# Side-chain replacements in a minibinder against KorD

The target was KorD, the delta subunit of 2-oxoglutarate ferredoxin oxidoreductase from Methanobrevibacter.

Target sequence: MIIIDENLCKGCHLCLYMCPQNVYAISSEPNKKSVQLPYVNFGDRCDKCGKCEIACPDQAITVNDLEGE

Starting binder sequence: GPSLEFVSKKEFIKVLKNVLERIKNGKKFLKEEYYYPYQFMYNGRFIVHIEKGVLILLDIKEYKVARLEAGKDLKKNIKIVKDFIKLVQQ

A model of the two together, with the target as the first chain:
Amino acid sequence: MIIIDENLCKGCHLCLYMCPQNVYAISSEPNKKSVQLPYVNFGDRCDKCGKCEIACPDQAITVNDLEGE
Amino acid sequence: GPSLEFVSKKEFIKVLKNVLERIKNGKKFLKEEYYYPYQFMYNGRFIVHIEKGVLILLDIKEYKVARLEAGKDLKKNIKIVKDFIKLVQQ
Repeated sequence: MIIIDENLCKGCHLCLYMCPQNVYAISSEPNKKSVQLPYVNFGDRCDKCGKCEIACPDQAITVNDLEGE
Repeated sequence: GPSLEFVSKKEFIKVLKNVLERIKNGKKFLKEEYYYPYQFMYNGRFIVHIEKGVLILLDIKEYKVARLEAGKDLKKNIKIVKDFIKLVQQ
């Protein structure tokens, strides 16, 4: 399970650049803060490498290994 | 969100060297008067993301990332940035 905290995320999109599995996409609709946030488009592709968590300057992304639990 | 600025190799290295000097002097990665993070991309491959307290270095081609925090292990931060500059210069 991948969680993006919309309150912390500032929309820098570094997570997209760092995901070898292309899990993320960018919302075409800006949020209330006029920011186009990333969203989990292909979560099943995630290999749990953790690169998106390291790349996130806002620490807004959590990758949970407890799938199916 | 931060603006992504596409720059030449020379400009990208200049940005990295400026950040390196700030680290060597025990300073945050940006001056206090800067309110927004800065992102620079070179060659569609390398990104540097700069905030006062956080520096992110990306090699998109190799899917490698380093996240540095200001005011922590200065020797480690210096080595990481120096090594990234060498990689970009290749």

All structures and binding effects described here were computed, and none is an experimental finding.

## Q39M and D59E

Under Q39M and D59E, predicted binding was essentially unaffected, and the starting design remained the reference, the best design so far. Binder Gln39 had only grazed target Cys12 and Leu14, whereas the more hydrophobic methionine settled against both. Binder position 59 stayed acidic and at the fringe of target Met18.

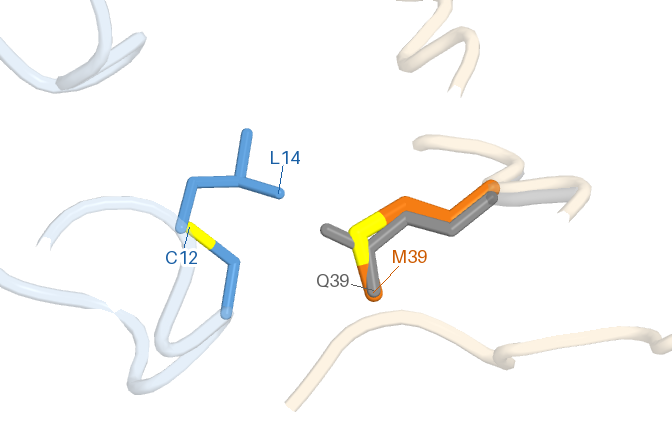
Q39M is shown with target Cys12 and Leu14, with the old side chain gray, the new one orange and target residues blue. Each close-up shows one of several predicted models, with close polar atoms joined by dashes; the text counts only contacts that most of the models share.

## I60Y and Y63L

I60Y with Y63L was modelled as a probable impairment. In a binder loop, Tyr60 met target Tyr17 as isoleucine had. Binder Leu63 kept target Met18 and Pro20 but gave up Cys19 and Lys51, including a backbone hydrogen bond to the latter. Other hydrophobic contacts also lapsed, and either replacement could have been responsible.

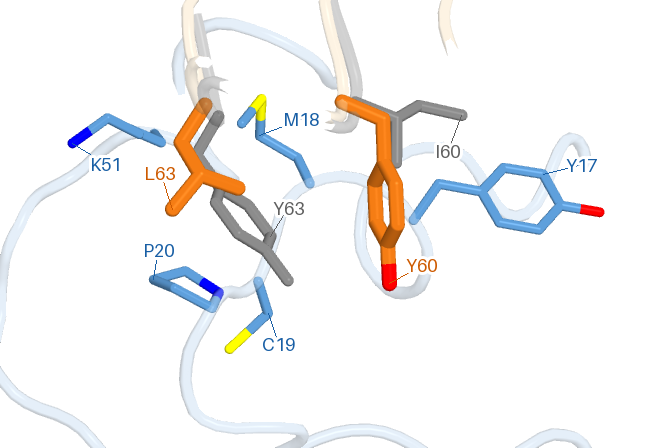
Y63L and I60Y are shown with target Tyr17, Met18, Cys19, Pro20 and Lys51.

## V54A and L58H

Next to the reference, the V54A and L58H candidate was predicted to bind far worse, and it could not be placed reliably. Binder Val54 had rested on target Pro57, and binder Leu58 on target Leu14 and Met18. Shrinking one and making the other polar plausibly weakened the third strand's hydrophobic face.

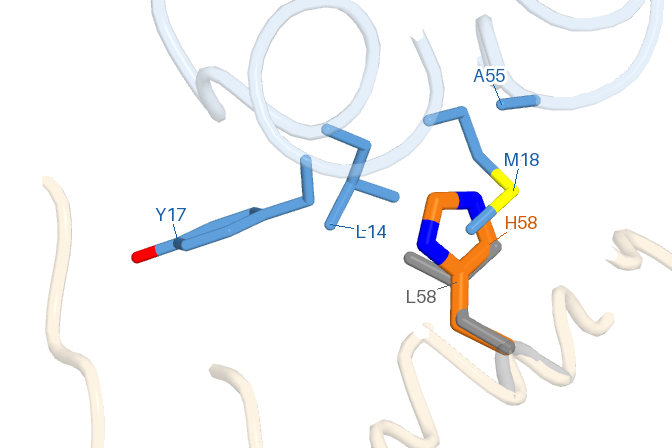
L58H is laid onto the reference pose beside target Leu14, Tyr17, Met18 and Ala55.

## I56L and I60D

The I56L and I60D pair seemed to hurt predicted binding greatly, leaving the bound arrangement uncertain. Binder Ile56 had touched target Leu14 and Ala55, and binder Ile60 had touched target Tyr17. Leucine branches differently from isoleucine, while aspartate brings a charge, so shape, polarity or both may have mattered.

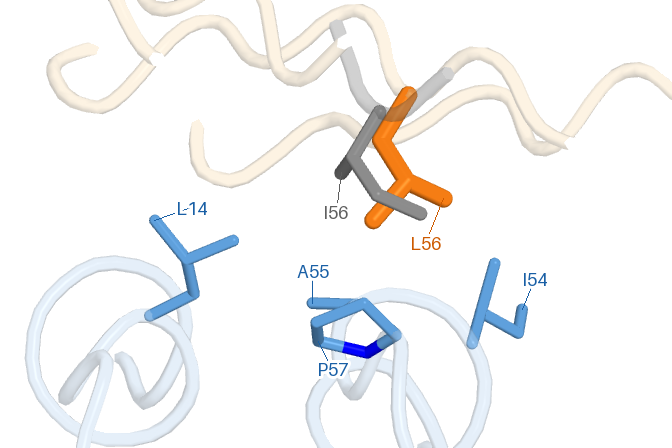
I56L is shown with target Leu14, Ile54, Ala55 and Pro57.

## I47Y and V54A

Under I47Y and V54A, computed binding was far worse, with no dependable model of the complex. Binder Ile47, on the second strand, had lain against target Leu14 and Tyr17, where tyrosine may have been too bulky. However, both candidates containing V54A had fared badly, so reduced coverage of target Pro57 was also plausible.

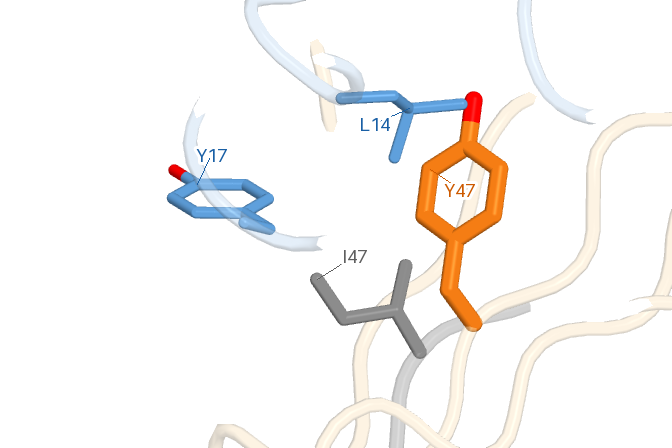
I47Y is shown with target Leu14 and Tyr17.

## K64M and V65Y

For K64M with V65Y, the prediction was a probable large impairment, and the binder's placement was unresolved. On its fourth strand, Val65 had nestled among target Met18, Lys51, Ile54 and Ala55, while binder Lys64 only skimmed that methionine. A site suited to valine might accommodate tyrosine poorly, although this pair did not isolate that effect.

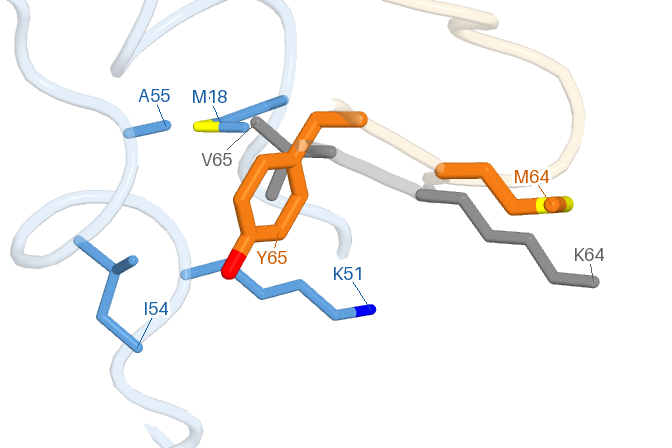
V65Y and K64M are shown with target Met18, Lys51, Ile54 and Ala55.

## M41K and I56D

Compared with the reference, the M41K and I56D candidate was expected to bind far worse, and no trustworthy complex emerged. Binder Met41 had contacted target Tyr17, and binder Ile56 had covered target Leu14 and Ala55. Both replacements introduced charges, which are costly to strip of water and probably suited this nonpolar surface poorly.

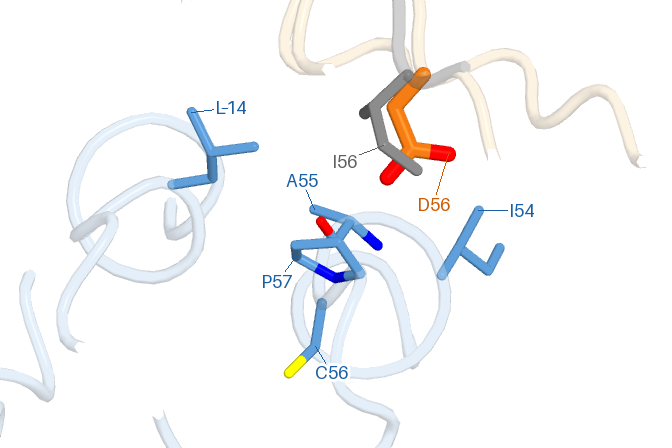
I56D is laid onto the reference pose beside target Leu14, Ile54, Ala55, Cys56 and Pro57.

## P2V and Y63S

P2V with Y63S seemed to do almost nothing to predicted binding. Binder Ser63 shed the tyrosine's packing but retained the backbone hydrogen bond to target Lys51. Binder Val2 kept target Cys12 and reached Lys10, which also formed a salt bridge with binder Glu51. Some contacts with target Leu14 and Tyr17 disappeared. Gains may have offset losses, or the ring may have contributed little.

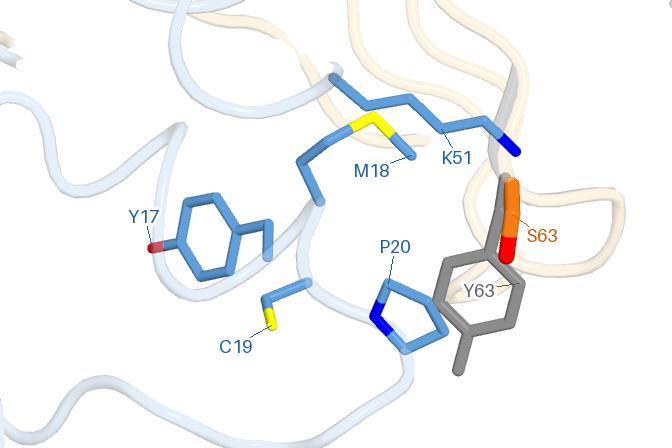
Y63S is shown with target Tyr17, Met18, Cys19, Pro20 and Lys51.

## M41A and V65Y

Under M41A and V65Y, modelled binding was worse. Binder Ala41 no longer reached target Tyr17, and binder Tyr65 lost the valine's contact with target Met18. Binder Ile47 and Leu58 also left target Leu14, and binder Ile56 left target Ala55. The ring may have pushed the sheet away, though shortening position 41 could have contributed.

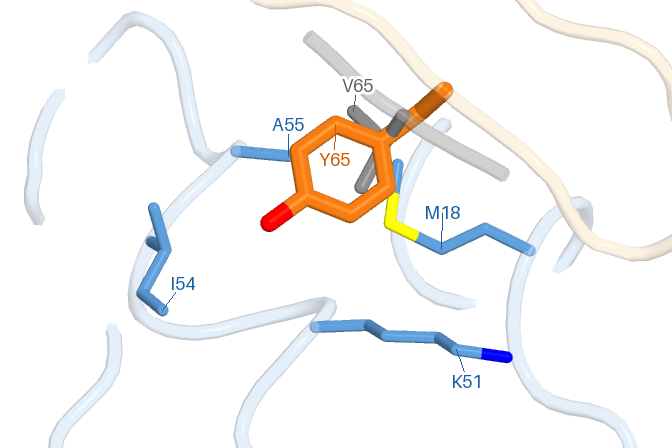
V65Y is shown with target Met18, Lys51, Ile54 and Ala55.

## L58M and R67Y

L58M with R67Y was a probable impairment in the predictions. Binder Met58 kept the leucine's partners and added target Tyr17. Binder Tyr67 still met target Ile54 but lacked the arginine's contact with target Gln59 and hydrogen bond to the Pro57 backbone. Losing that polar anchor may have outweighed the extra packing.

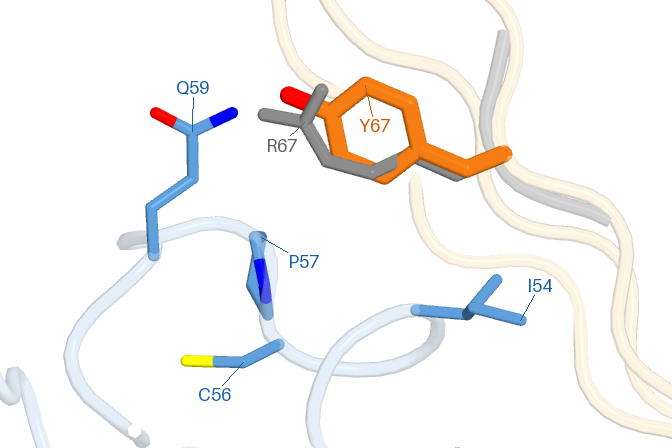
R67Y is shown with target Ile54, Cys56, Pro57 and Gln59.

## I47F and V65F

Next to the reference, the I47F and V65F candidate was predicted to bind worse. Both phenylalanines kept their predecessors' partners, but binder His49, Ile56 and Tyr63 lost packing against target Leu14, Ala55 and Lys51, respectively. Despite some gains elsewhere, the larger rings apparently fitted at their neighbors' expense.

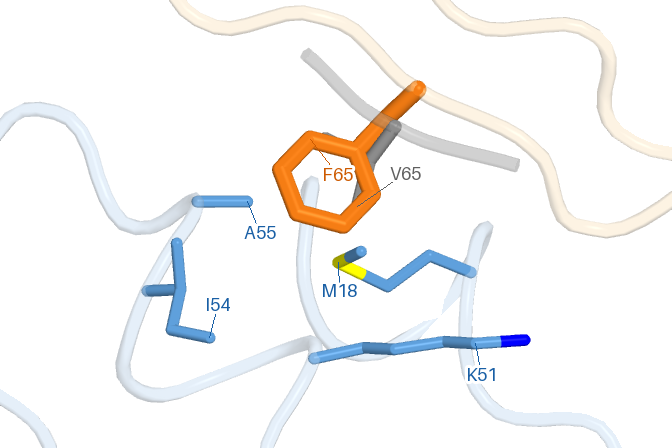
V65F is shown with target Met18, Lys51, Ile54 and Ala55.

## I60Y and K64G

I60Y with K64G seemed to hurt computed binding severely, and no reliable placement was found. Binder Ile60 had leaned on target Tyr17, whereas binder Lys64 had hardly engaged the target. Flexible glycine may have loosened the fourth strand, but I60Y had now appeared in two impaired candidates and remained suspect.

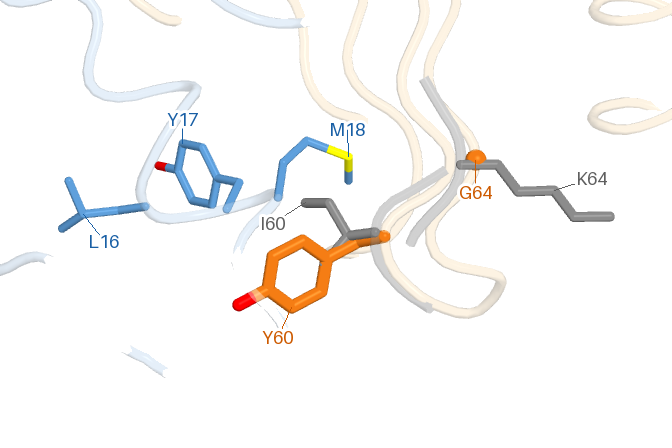
I60Y and K64G are laid onto the reference pose beside target Leu16, Tyr17 and Met18.

## I56L and L58F

Under I56L and L58F, predicted binding was worse. Binder position 56 shifted from target Leu14 and Ala55 to Pro57, which binder Val54 no longer touched. Binder Phe58 kept target Leu14 and Met18 and took over Ala55. Both replacements were hydrophobic, suggesting that this strand also depended on shape.

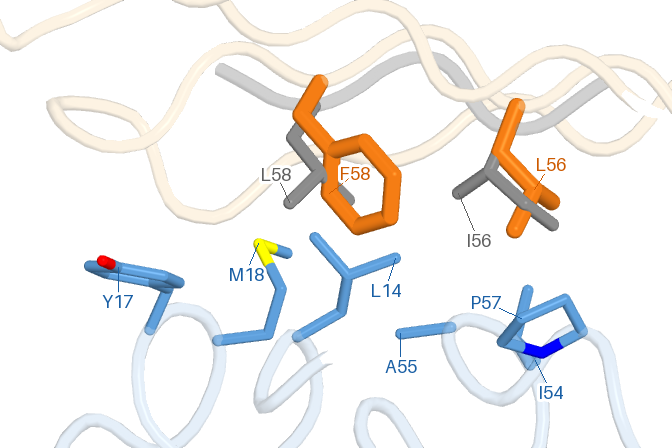
L58F and I56L are shown with target Leu14, Tyr17, Met18, Ile54, Ala55 and Pro57.

## V7I and K64N

V7I with K64N was modelled as a probable improvement, and both were carried forward in a new reference. Neither valine nor isoleucine at binder loop position 7 touched the target consistently, and binder Asn64 merely brushed target Met18, as lysine had. The contacts did not explain the gain.

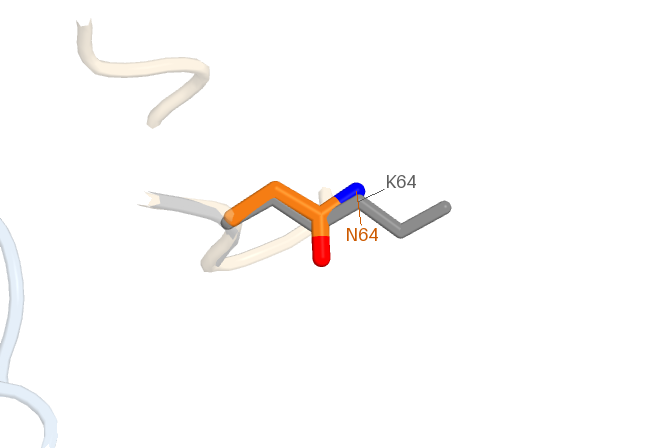
K64N is shown with no target residue close enough to be drawn.

## L58I and Y63A

Against the new reference, the L58I and Y63A candidate was expected to bind better, and both replacements were kept. Binder Ile58 retained target Leu14 and Met18. Binder Ala63 packed against only target Pro20 but preserved the backbone hydrogen bond to Lys51, while binder Met41 and Ile60 left target Tyr17. The ring thus appeared dispensable here. Isoleucine's preference for strands may have helped, but neither replacement was tested alone.

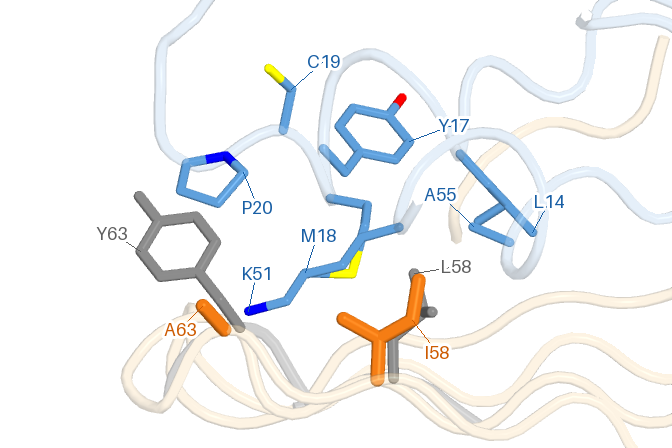
Y63A and L58I are shown with target Leu14, Tyr17, Met18, Cys19, Pro20, Lys51 and Ala55.

## H49D and A66L

H49D with A66L seemed to hurt predicted binding greatly, so the reference stood. Binder His49 had spanned target Leu14 and Pro57, but aspartate kept only Leu14. Binder Val54 also left that proline, although binder Glu51 gained it. Binder Leu66 lost the alanine's faint contact with target Ile54. An added negative charge beside nonpolar residues was a plausible, unisolated cause.

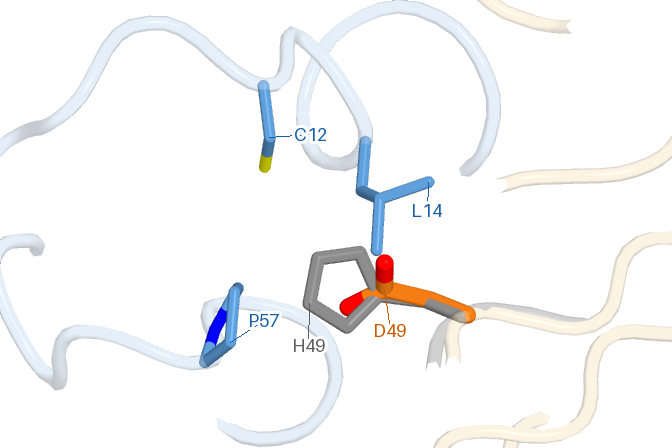
H49D is shown with target Cys12, Leu14 and Pro57.

## V7I, L58I, Y63A and K64N together

The best design carried these four replacements and was predicted to bind far better than the start, with a confidently modelled interface.

Final binder sequence: GPSLEFISKKEFIKVLKNVLERIKNGKKFLKEEYYYPYQFMYNGRFIVHIEKGVLILIDIKEANVARLEAGKDLKKNIKIVKDFIKLVQQ

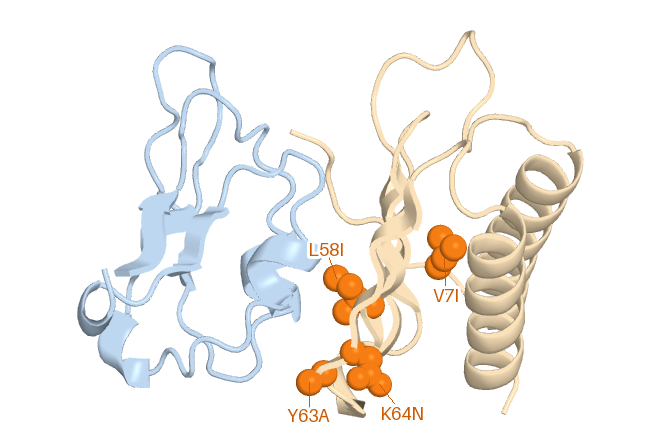
The final complex is shown with the target pale blue, the binder pale orange and the replaced side chains as orange spheres.

## What KorD wanted from a binder

The predictions favored a sheet of modestly sized hydrophobic side chains over target Leu14, Tyr17, Met18, Ile54, Ala55 and Pro57. The binder supplied isoleucines at 47, 56 and 58 and valines at 54 and 65, alongside His49. Its Pro2 and Leu4 added contacts with target Cys12 and Tyr17, respectively.

Hydrogen bonds complemented this packing. Binder Arg67 and Gln39 reached the target backbone at Pro57 and Cys12, respectively. At binder position 63, a small side chain sufficed in candidates that kept the backbone hydrogen bond to target Lys51. Binder Ile7 and Asn64 were favored as a pair, for unclear reasons.

The predictions disfavored candidates with aromatic rings at binder positions 47, 58, 60, 65 or 67, new charges at 41, 49, 56 or 60, alanine at 54 or leucine at 56. Because every candidate changed two residues, these preferences for individual positions remained inferences.